# An antibody Fv against a loop-rich face of dTDP-4-dehydrorhamnose 3,5-epimerase

The site on this Bacillota epimerase poses a problem of mixed chemistry. It is built mostly from loops, where aspartates, arginines and backbone polar groups lie among prolines and aromatic rings. A binder has to cover the nonpolar surface while compensating the polar groups for any water it displaces.

Target sequence: MVVLEQKNGCILLENKKINDNRGWFSVQINADELSKYGFKRIVQLNHSLTLEKGVIRGFNYQAAPFQQMKIVRCVSGSIYSVGVDIDPHSINFGKWVGYVLSADNCKLMLVPRTFAHGFITLEENSEMEYFTDEIYSFESAKSIRFDDPDIGVDWTVNGKICPNENIISEKNRCAGMISDLRKEMA

Starting Fv: VH: DVKLVESGGGLVKLGGSLKLSCAASGFNVYLYYMSWVRQTPEKRLELVAVIGPFLKFTYYPDTVKGRFTISRDNAQNTLYLQMSSLKSEDTALYYCARGLEPGSNGLGYWGQGTTLTVSS VL: DVVMTQTPLSLPVSLGDQASISCRSSQSFSNSFLQNKIHWYLQKPGQSPKLLIYKVSDRASGVPDRFSGSGSGTDFTLKISRVEAEDLGVYFCSQSLGFSATFGGGTKLEIK

Predicted structure:
Amino acid sequence: MVVLEQKNGCILLENKKINDNRGWFSVQINADELSKYGFKRIVQLNHSLTLEKGVIRGFNYQAAPFQQMKIVRCVSGSIYSVGVDIDPHSINFGKWVGYVLSADNCKLMLVPRTFAHGFITLEENSEMEYFTDEIYSFESAKSIRFDDPDIGVDWTVNGKICPNENIISEKNRCAGMISDLRKEMA
Amino acid sequence: DVKLVESGGGLVKLGGSLKLSCAASGFNVYLYYMSWVRQTPEKRLELVAVIGPFLKFTYYPDTVKGRFTISRDNAQNTLYLQMSSLKSEDTALYYCARGLEPGSNGLGYWGQGTTLTVSS
Amino acid sequence: DVVMTQTPLSLPVSLGDQASISCRSSQSFSNSFLQNKIHWYLQKPGQSPKLLIYKVSDRASGVPDRFSGSGSGTDFTLKISRVEAEDLGVYFCSQSLGFSATFGGGTKLEIK
Repeated sequence: MVVLEQKNGCILLENKKINDNRGWFSVQINADELSKYGFKRIVQLNHSLTLEKGVIRGFNYQAAPFQQMKIVRCVSGSIYSVGVDIDPHSINFGKWVGYVLSADNCKLMLVPRTFAHGFITLEENSEMEYFTDEIYSFESAKSIRFDDPDIGVDWTVNGKICPNENIISEKNRCAGMISDLRKEMA
Repeated sequence: DVKLVESGGGLVKLGGSLKLSCAASGFNVYLYYMSWVRQTPEKRLELVAVIGPFLKFTYYPDTVKGRFTISRDNAQNTLYLQMSSLKSEDTALYYCARGLEPGSNGLGYWGQGTTLTVSS
Repeated sequence: DVVMTQTPLSLPVSLGDQASISCRSSQSFSNSFLQNKIHWYLQKPGQSPKLLIYKVSDRASGVPDRFSGSGSGTDFTLKISRVEAEDLGVYFCSQSLGFSATFGGGTKLEIK
């Protein structure tokens, strides 16, 4: 496992593939190595299947005290995984980081506890997995609009994908804006 | 070169309807926040509609909500403003504007405008 | 809605003078995230508004370095170090937080 990039607190990691004439083998999760980046224990493993390409999910986070650090991977297909800094005290508040994760590239994205997370599918039948260091809390679960202009994510991934307009959740229509988190601090 | 050309303005009776068009070139309208901004006879600038990139999310201030509809045609690279139930205070020069950067709505580029006059 | 208040409404100058235009916002823009939402436009006579300064202090393409922007919190300033005839017109400040945009009332820069 090697670090490819650290940006705004997000970490892009790559696992080694060992190839032979039958296929490949890779250790995808090593708890001792992940603890070096502050991911001290695996509490939950979550798995999703998204049937269509161009489907956006998120942005999601949990409020204190149930904030989650996430280790995100793509098990099948491909996704563009995005983290947004939602700490109002951060110099990077509102800045986003995106990485392509796929079954073939064996990459992981570490998303800090003070970030919200979302993704767009780049292939049909994409399966995303993420590990958390804190339990799901319905009362703490919150969302930020994925189309928030103050965040400014390019969900076309430099023109690689056309977002699917027909699959937009009621959760997103009711989601808050990132600027609302600034008001809490005033 | 980014270019925005508005058309469709004219004289309309109170309570009437009109559709404005904005032909865009030099960029794809579906990648940017696109807006309509009007300049009143008193020269004040007022945002009247916003449409988000690649999705159909829209925003309207309360002064026009329910009366104005922004839309776009990605194939023709054209932005529209459908106006109905027009009031005298809707008399203005209407500009089409594009966001500064992909995904943000700061108004970076403006067309030349088209005039709407609402008569009693 | 965030109210943007400009002063002065009219600014008569002689060519070569330094000019200063003030903009006050009804809410604070105190960090880099919020300050990225503050912009200035110039509308020359008979023309549409054009972006002059964005993100408080960044000059738009083709804007001469005699134009400078500054400020934080609720107070923002546009300065012209040496006014030229091409600088005459109406200056607008604005904010673009969230889905909305609001504009100041304008400051007319004109010859004495």

All structures and binding outcomes here are computer predictions, not measurements. Each mutant is compared with the baseline, the best design up to that point. Binder residues are labelled VH or VL and numbered sequentially along each chain, without an antibody numbering scheme. Residues with no chain label belong to the target.

## CDR-L3 and CDR-H1 beside Pro149

The first swap, VL F99M in CDR-L3, strengthens the modelled interaction and becomes the baseline. The phenylalanine rests on Pro149 and Met177, whereas the methionine only grazes these residues and Arg145. A flexible chain may be easier to accommodate than a ring, but the contacts do not explain the gain.

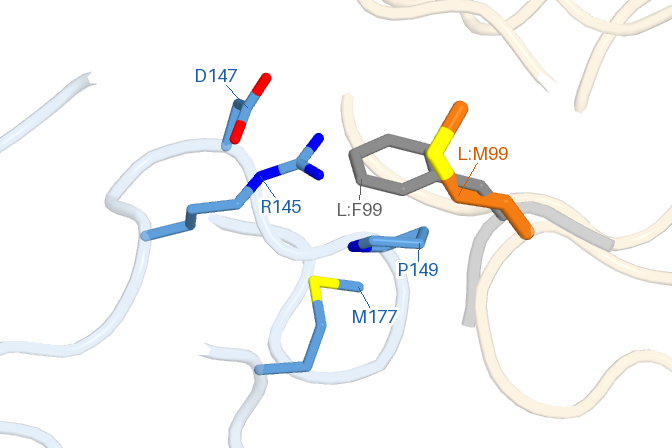
VL F99M near Arg145, Pro149 and Met177, with the old side chain gray, the new one orange and target residues blue. Dashes in these pictures mark polar contacts in a single prediction; the text goes by what most predictions agree on, which may be fewer bonds.

With VH Y33W in CDR-H1, the modelled interaction is essentially unchanged, so the tyrosine stays. Both residues hydrogen-bond to the Asp147 backbone and lie against Pro149. The larger indole adds packing on Asp147 while VH Leu55 loses its contact there, which may amount to an even trade.

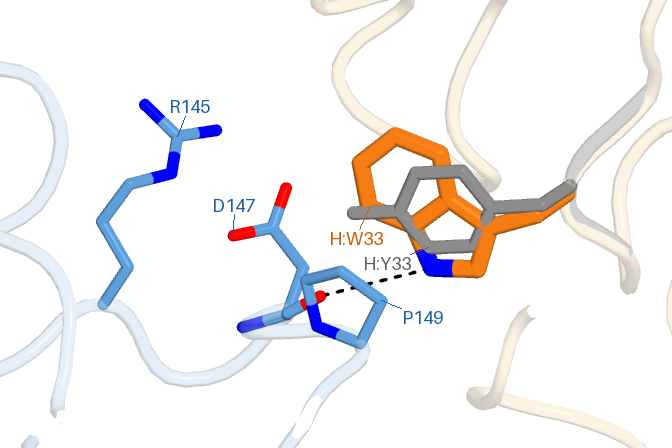
VH Y33W near Arg145, Asp147 and Pro149.

## CDR-H2 between Arg145 and Arg173

VH L55G makes the modelled interaction much weaker. The leucine sits against Phe146, Asp147 and Ile168, and without it no reliable pose is predicted. Glycine offers no side chain to cover this partly hydrophobic patch and may also loosen the loop.

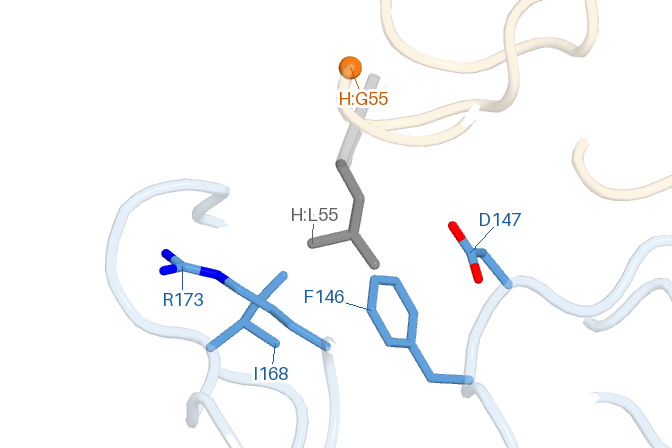
VH L55G near Phe146, Asp147, Ile168 and Arg173.

The modelled interaction gets stronger with VH F57T, which is carried forward. The phenylalanine leans on Arg145 and Arg173, while the smaller threonine accepts a hydrogen bond from Arg145. VH Leu55 also gains contact with Arg173 and loses it with Asp147. Arg145 appears to prefer a compact polar partner here.

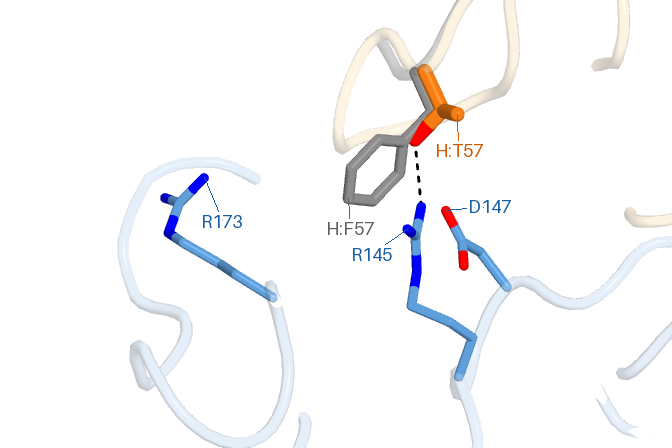
VH F57T near Arg145, Asp147 and Arg173.

Restoring a ring with VH T57Y weakens the modelled interaction, and the threonine is kept. Tyrosine lies against Arg145 without forming the hydrogen bond. Its hydroxyl is much farther from the backbone, probably too far to serve the same role.

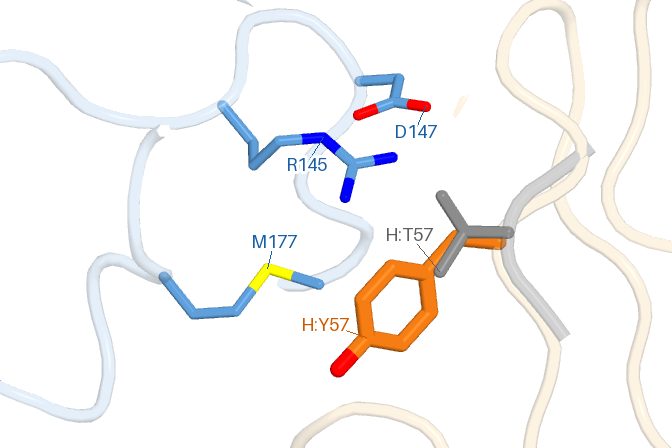
VH T57Y near Arg145, Asp147 and Met177.

VH L55Y gives a stronger modelled interaction and a new baseline. Tyrosine keeps the leucine's contacts with Arg145, Phe146, Ile168 and Arg173, and extends to Asp147, Ser169 and Asn172. It also hydrogen-bonds to Asn172 and to the backbones of Ser169 and Arg173. A hydroxyl-tipped ring seems well matched to a nonpolar patch with a polar border. Nearby, VH Phe54 reaches Ile56 and VH Tyr30 reaches Glu165, although VH Arg72 gives up a salt bridge to Glu165.

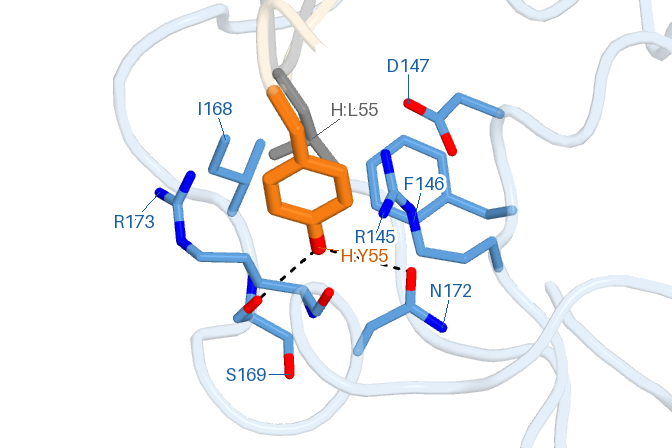
VH L55Y near Arg145, Phe146, Ile168, Ser169, Asn172 and Arg173.

In the VH Y55G mutant, the modelled interaction is far weaker. The tyrosine's whole network disappears, leaving a glancing contact with Glu165. The pose also shifts, and VL Lys37 loses its hydrogen bond to the Asp150 backbone. The side chain at VH 55 thus seems to help seat the entire Fv.

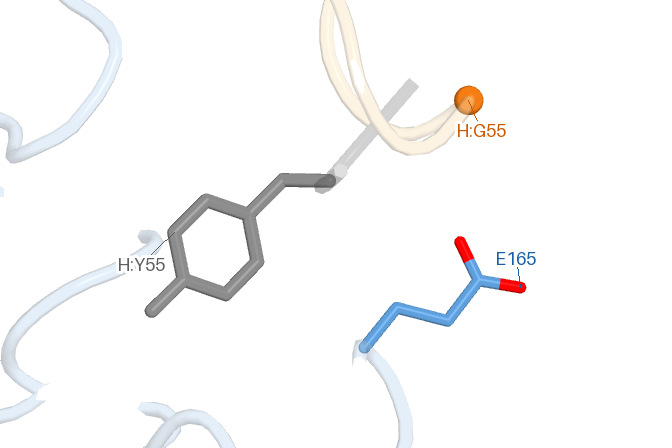
VH Y55G near Glu165, with the old binder laid onto the new pose.

Pairing VH Y55N with VL L97V in CDR-L3 also weakens the modelled interaction greatly. Asparagine can form hydrogen bonds, but it reproduces none of the tyrosine's and merely brushes Glu165. At VL 97, leucine and valine both make only marginal contact with Asp150. The missing ring is the likelier cause, though neither swap is tested alone, and both are dropped.

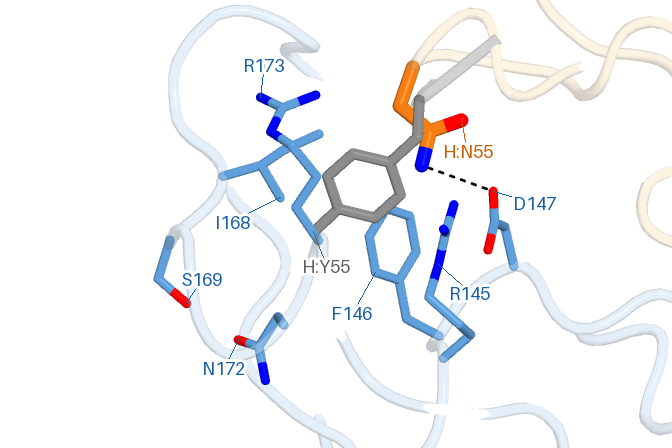
VH Y55N near Arg145, Phe146, Ile168, Asn172 and Arg173.

## The VH loops along Asp147 to Pro163

VH G103Y in CDR-H3 leaves the modelled interaction much weaker. The glycine lies lightly over Asp147, Asp148, Pro149, Gly152 and Val153. Tyrosine makes firmer contact along Gly152 to Trp155, but VH Tyr55 loses its packing on Asp147 and its hydrogen bonds to Ser169 and Asn172. The rigid ring may win local contact by pushing CDR-H2 out of place.

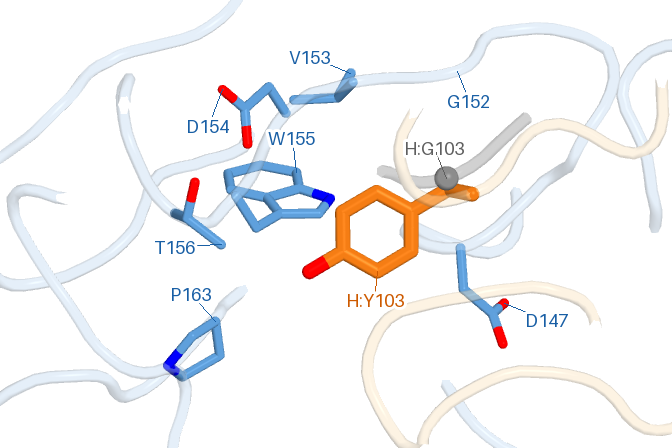
VH G103Y near Gly152, Val153, Asp154 and Trp155.

The modelled interaction weakens sharply with VH F54V in CDR-H2. The phenylalanine spans Ile56, Phe146, Asp147, Trp155 and Pro163, a largely hydrophobic cluster, while valine reaches only Pro163 and Glu165. VH Tyr55 again loses its bonds to Ser169 and Asn172, and a restored salt bridge from VH Arg72 to Glu165 does not compensate. This position apparently needs reach as well as nonpolar character.

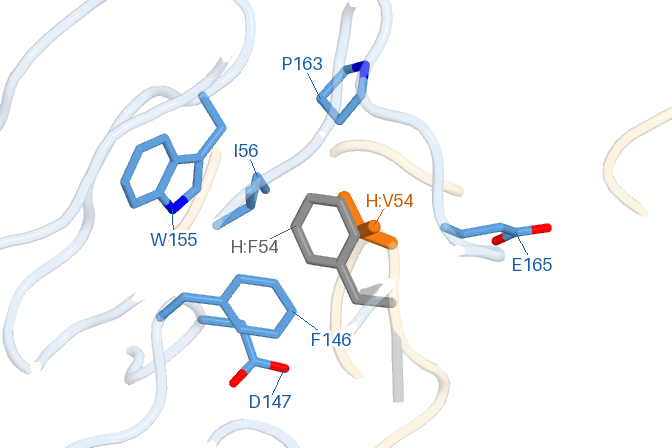
VH F54V near Ile56, Phe146, Trp155, Pro163 and Glu165.

VH L31D in CDR-H1 yields a weaker modelled interaction and is set aside. Leucine covers Thr156 and Pro163, but aspartate keeps only Thr156. VH Phe54 also slips off Ile56 and Phe146, despite new contacts elsewhere such as a hydrogen bond from VH Thr57 to Asp147. A carboxylate is probably a poor neighbor for the proline ring and the hydrophobic cluster beside it.

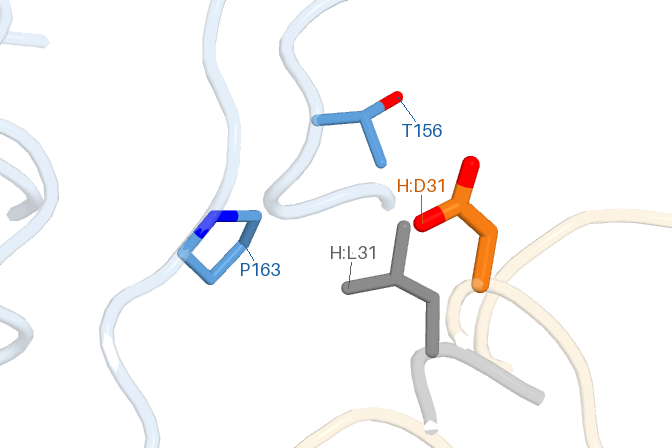
VH L31D near Thr156 and Pro163.

For VH G103L, the modelled interaction stays about level, and the glycine remains. Leucine settles on Asp147, Gly152 and Val153, and VH Phe54 gains Ile168. In exchange, VH Leu31, VH Phe54 and VH Pro102 lose contact with Thr156, Trp155 and Asp154, respectively. There seems to be room for a smaller side chain than tyrosine, but no net benefit in filling it.

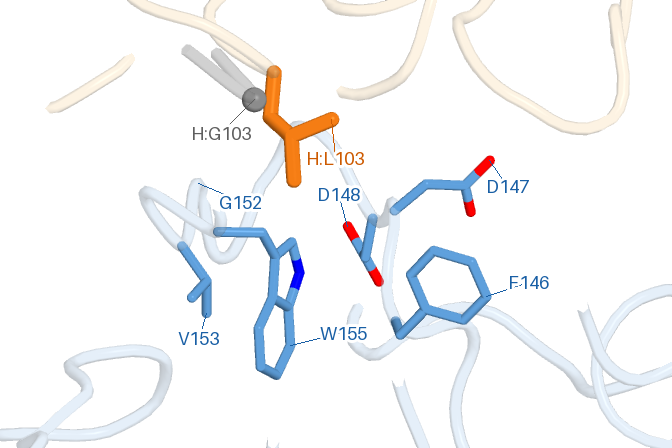
VH G103L near Asp147, Gly152, Val153 and Trp155.

VH P102K in CDR-H3 produces a far weaker modelled interaction. The lysine keeps the proline's packing on Asp154 and adds a salt bridge to it. However, VH Tyr30, VH Phe54 and VH Tyr55 lose contact with Glu165, Ile56 and Arg145, respectively. The ion pair may be worth too little to repay the desolvation of its charges and the disturbance to the other loops.

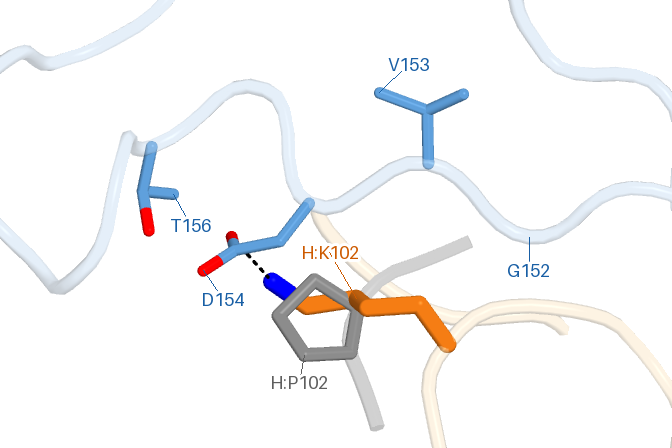
VH P102K near Gly152, Val153, Asp154 and Thr156.

The modelled interaction holds steady with VH P102I, which is not adopted. Isoleucine rests on Asp154 as proline does. Contacts elsewhere are reshuffled, with VH Tyr55 gaining Ile56 and a hydrogen bond to the Asn164 backbone while VH Leu31 leaves Thr156 and Pro163. Since proline is replaceable, lysine's penalty more likely reflects its charge or length than lost loop rigidity.

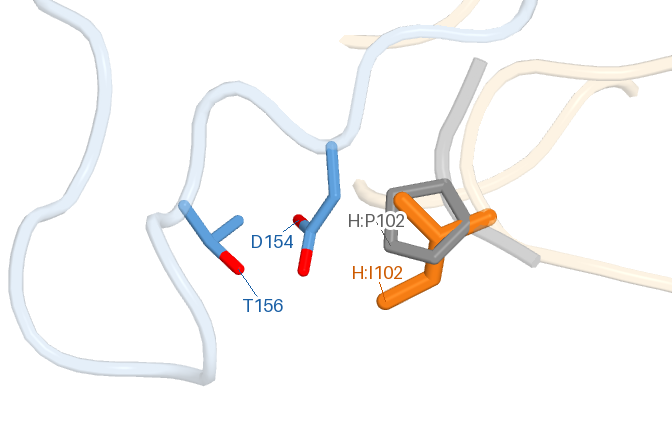
VH P102I near Asp154 and Thr156.

## Polar contacts at Arg145, Asp147 and Asp150

VL K37Y in CDR-L1 greatly weakens the modelled interaction. The lysine lies against Asp150, forming both a salt bridge and a hydrogen bond to its backbone. With tyrosine, no dependable pose emerges. A neutral ring cannot replace the ion pair, and its bulk may crowd the loop.

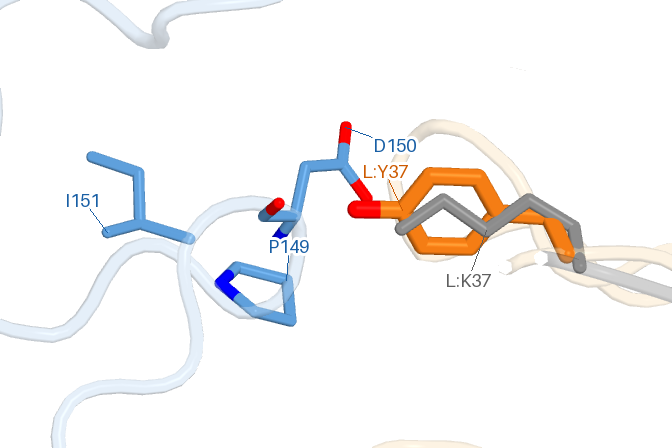
VL K37Y near Pro149, Asp150 and Ile151.

With VH T57V in CDR-H2, the modelled interaction becomes much weaker. Valine has nearly the shape of threonine, with a methyl in place of the hydroxyl. It loses the hydrogen bond to Arg145 and only skims that residue and Asp147, while VH Tyr55 lets go of Asn172. Threonine's advantage therefore appears to depend on a well-placed hydroxyl, beyond simply being small.

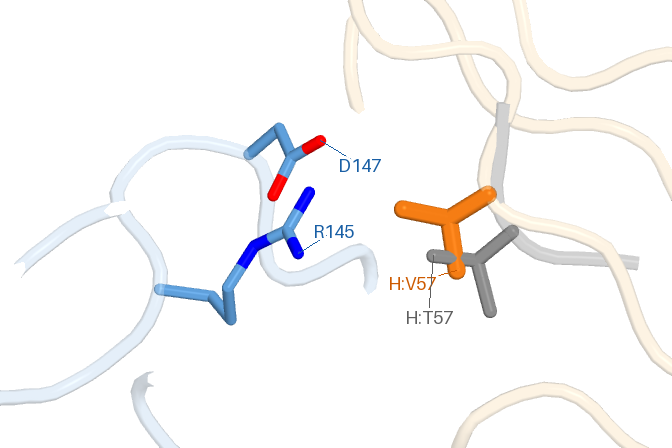
VH T57V near Arg145 and Asp147.

Combining VH N28D with VH Y33W, both in CDR-H1, makes the modelled interaction stronger, and both swaps are kept. The asparagine just brushes Cys162, and the aspartate has no persistent target contact. Tryptophan preserves the hydrogen bond to the Asp147 backbone and the packing on Pro149, and adds packing on Asp147. VH Phe54 also gains Glu165, and VL Leu34 gains Arg182. VH Y33W alone makes no clear difference on an earlier baseline, and VH N28D is never tested alone, so the gain cannot be assigned to either.

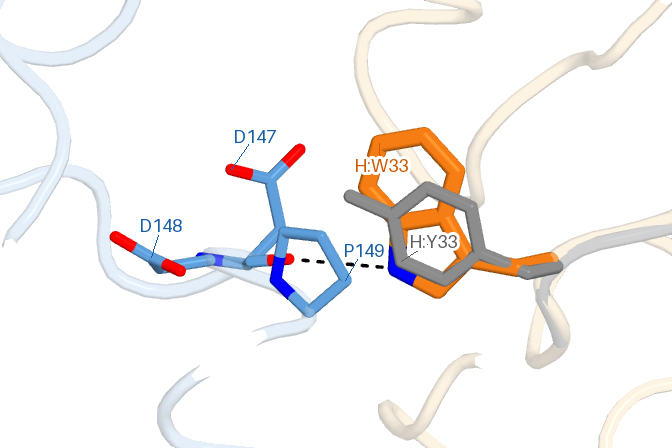
VH Y33W near Asp147, Asp148 and Pro149.

## The interface as a whole

This double mutant is the best design overall, carrying VH N28D, Y33W, L55Y and F57T together with VL F99M. Its modelled interaction is much stronger than that of the starting Fv, and its interface is predicted with confidence.

Final Fv: VH: DVKLVESGGGLVKLGGSLKLSCAASGFDVYLYWMSWVRQTPEKRLELVAVIGPFYKTTYYPDTVKGRFTISRDNAQNTLYLQMSSLKSEDTALYYCARGLEPGSNGLGYWGQGTTLTVSS VL: DVVMTQTPLSLPVSLGDQASISCRSSQSFSNSFLQNKIHWYLQKPGQSPKLLIYKVSDRASGVPDRFSGSGSGTDFTLKISRVEAEDLGVYFCSQSLGMSATFGGGTKLEIK

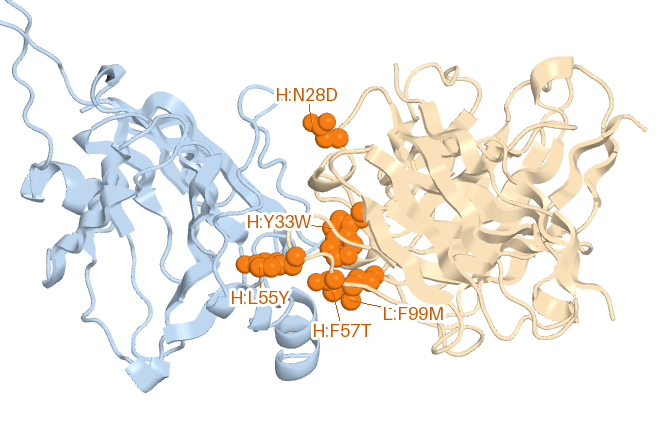
The final complex, with the target pale blue, the binder pale orange and side chains that differ from the start as orange spheres.

The predictions favor an interface centered on CDR-H2. VH 54 calls for a large hydrophobic side chain such as phenylalanine against Phe146, Trp155 and Pro163. VH 55 does best with tyrosine, which stretches from Phe146 to Arg173 and, in the final model, retains its hydrogen bond to the Ser169 backbone. VH 57 favors threonine, whose short reach places a hydroxyl at Arg145.

Around this core, the models favor lysine at VL 37 to pair with Asp150, leucine at VH 31 over Thr156 and Pro163, and methionine over phenylalanine at VL 99. At VH 33, either tyrosine or tryptophan can bond to the Asp147 backbone while covering Pro149. VL Phe33, lying on Phe93 and Ile178, is never varied, so its importance is untested.

The predictions disfavor shrinking VH 54 or VH 55, placing a ring or valine at VH 57, putting aspartate at VH 31, and exchanging VL Lys37 for tyrosine. CDR-H3 tolerates isoleucine at VH 102 and leucine at VH 103, but lysine and tyrosine at those respective positions are best avoided, since their new contacts come with losses in CDR-H2.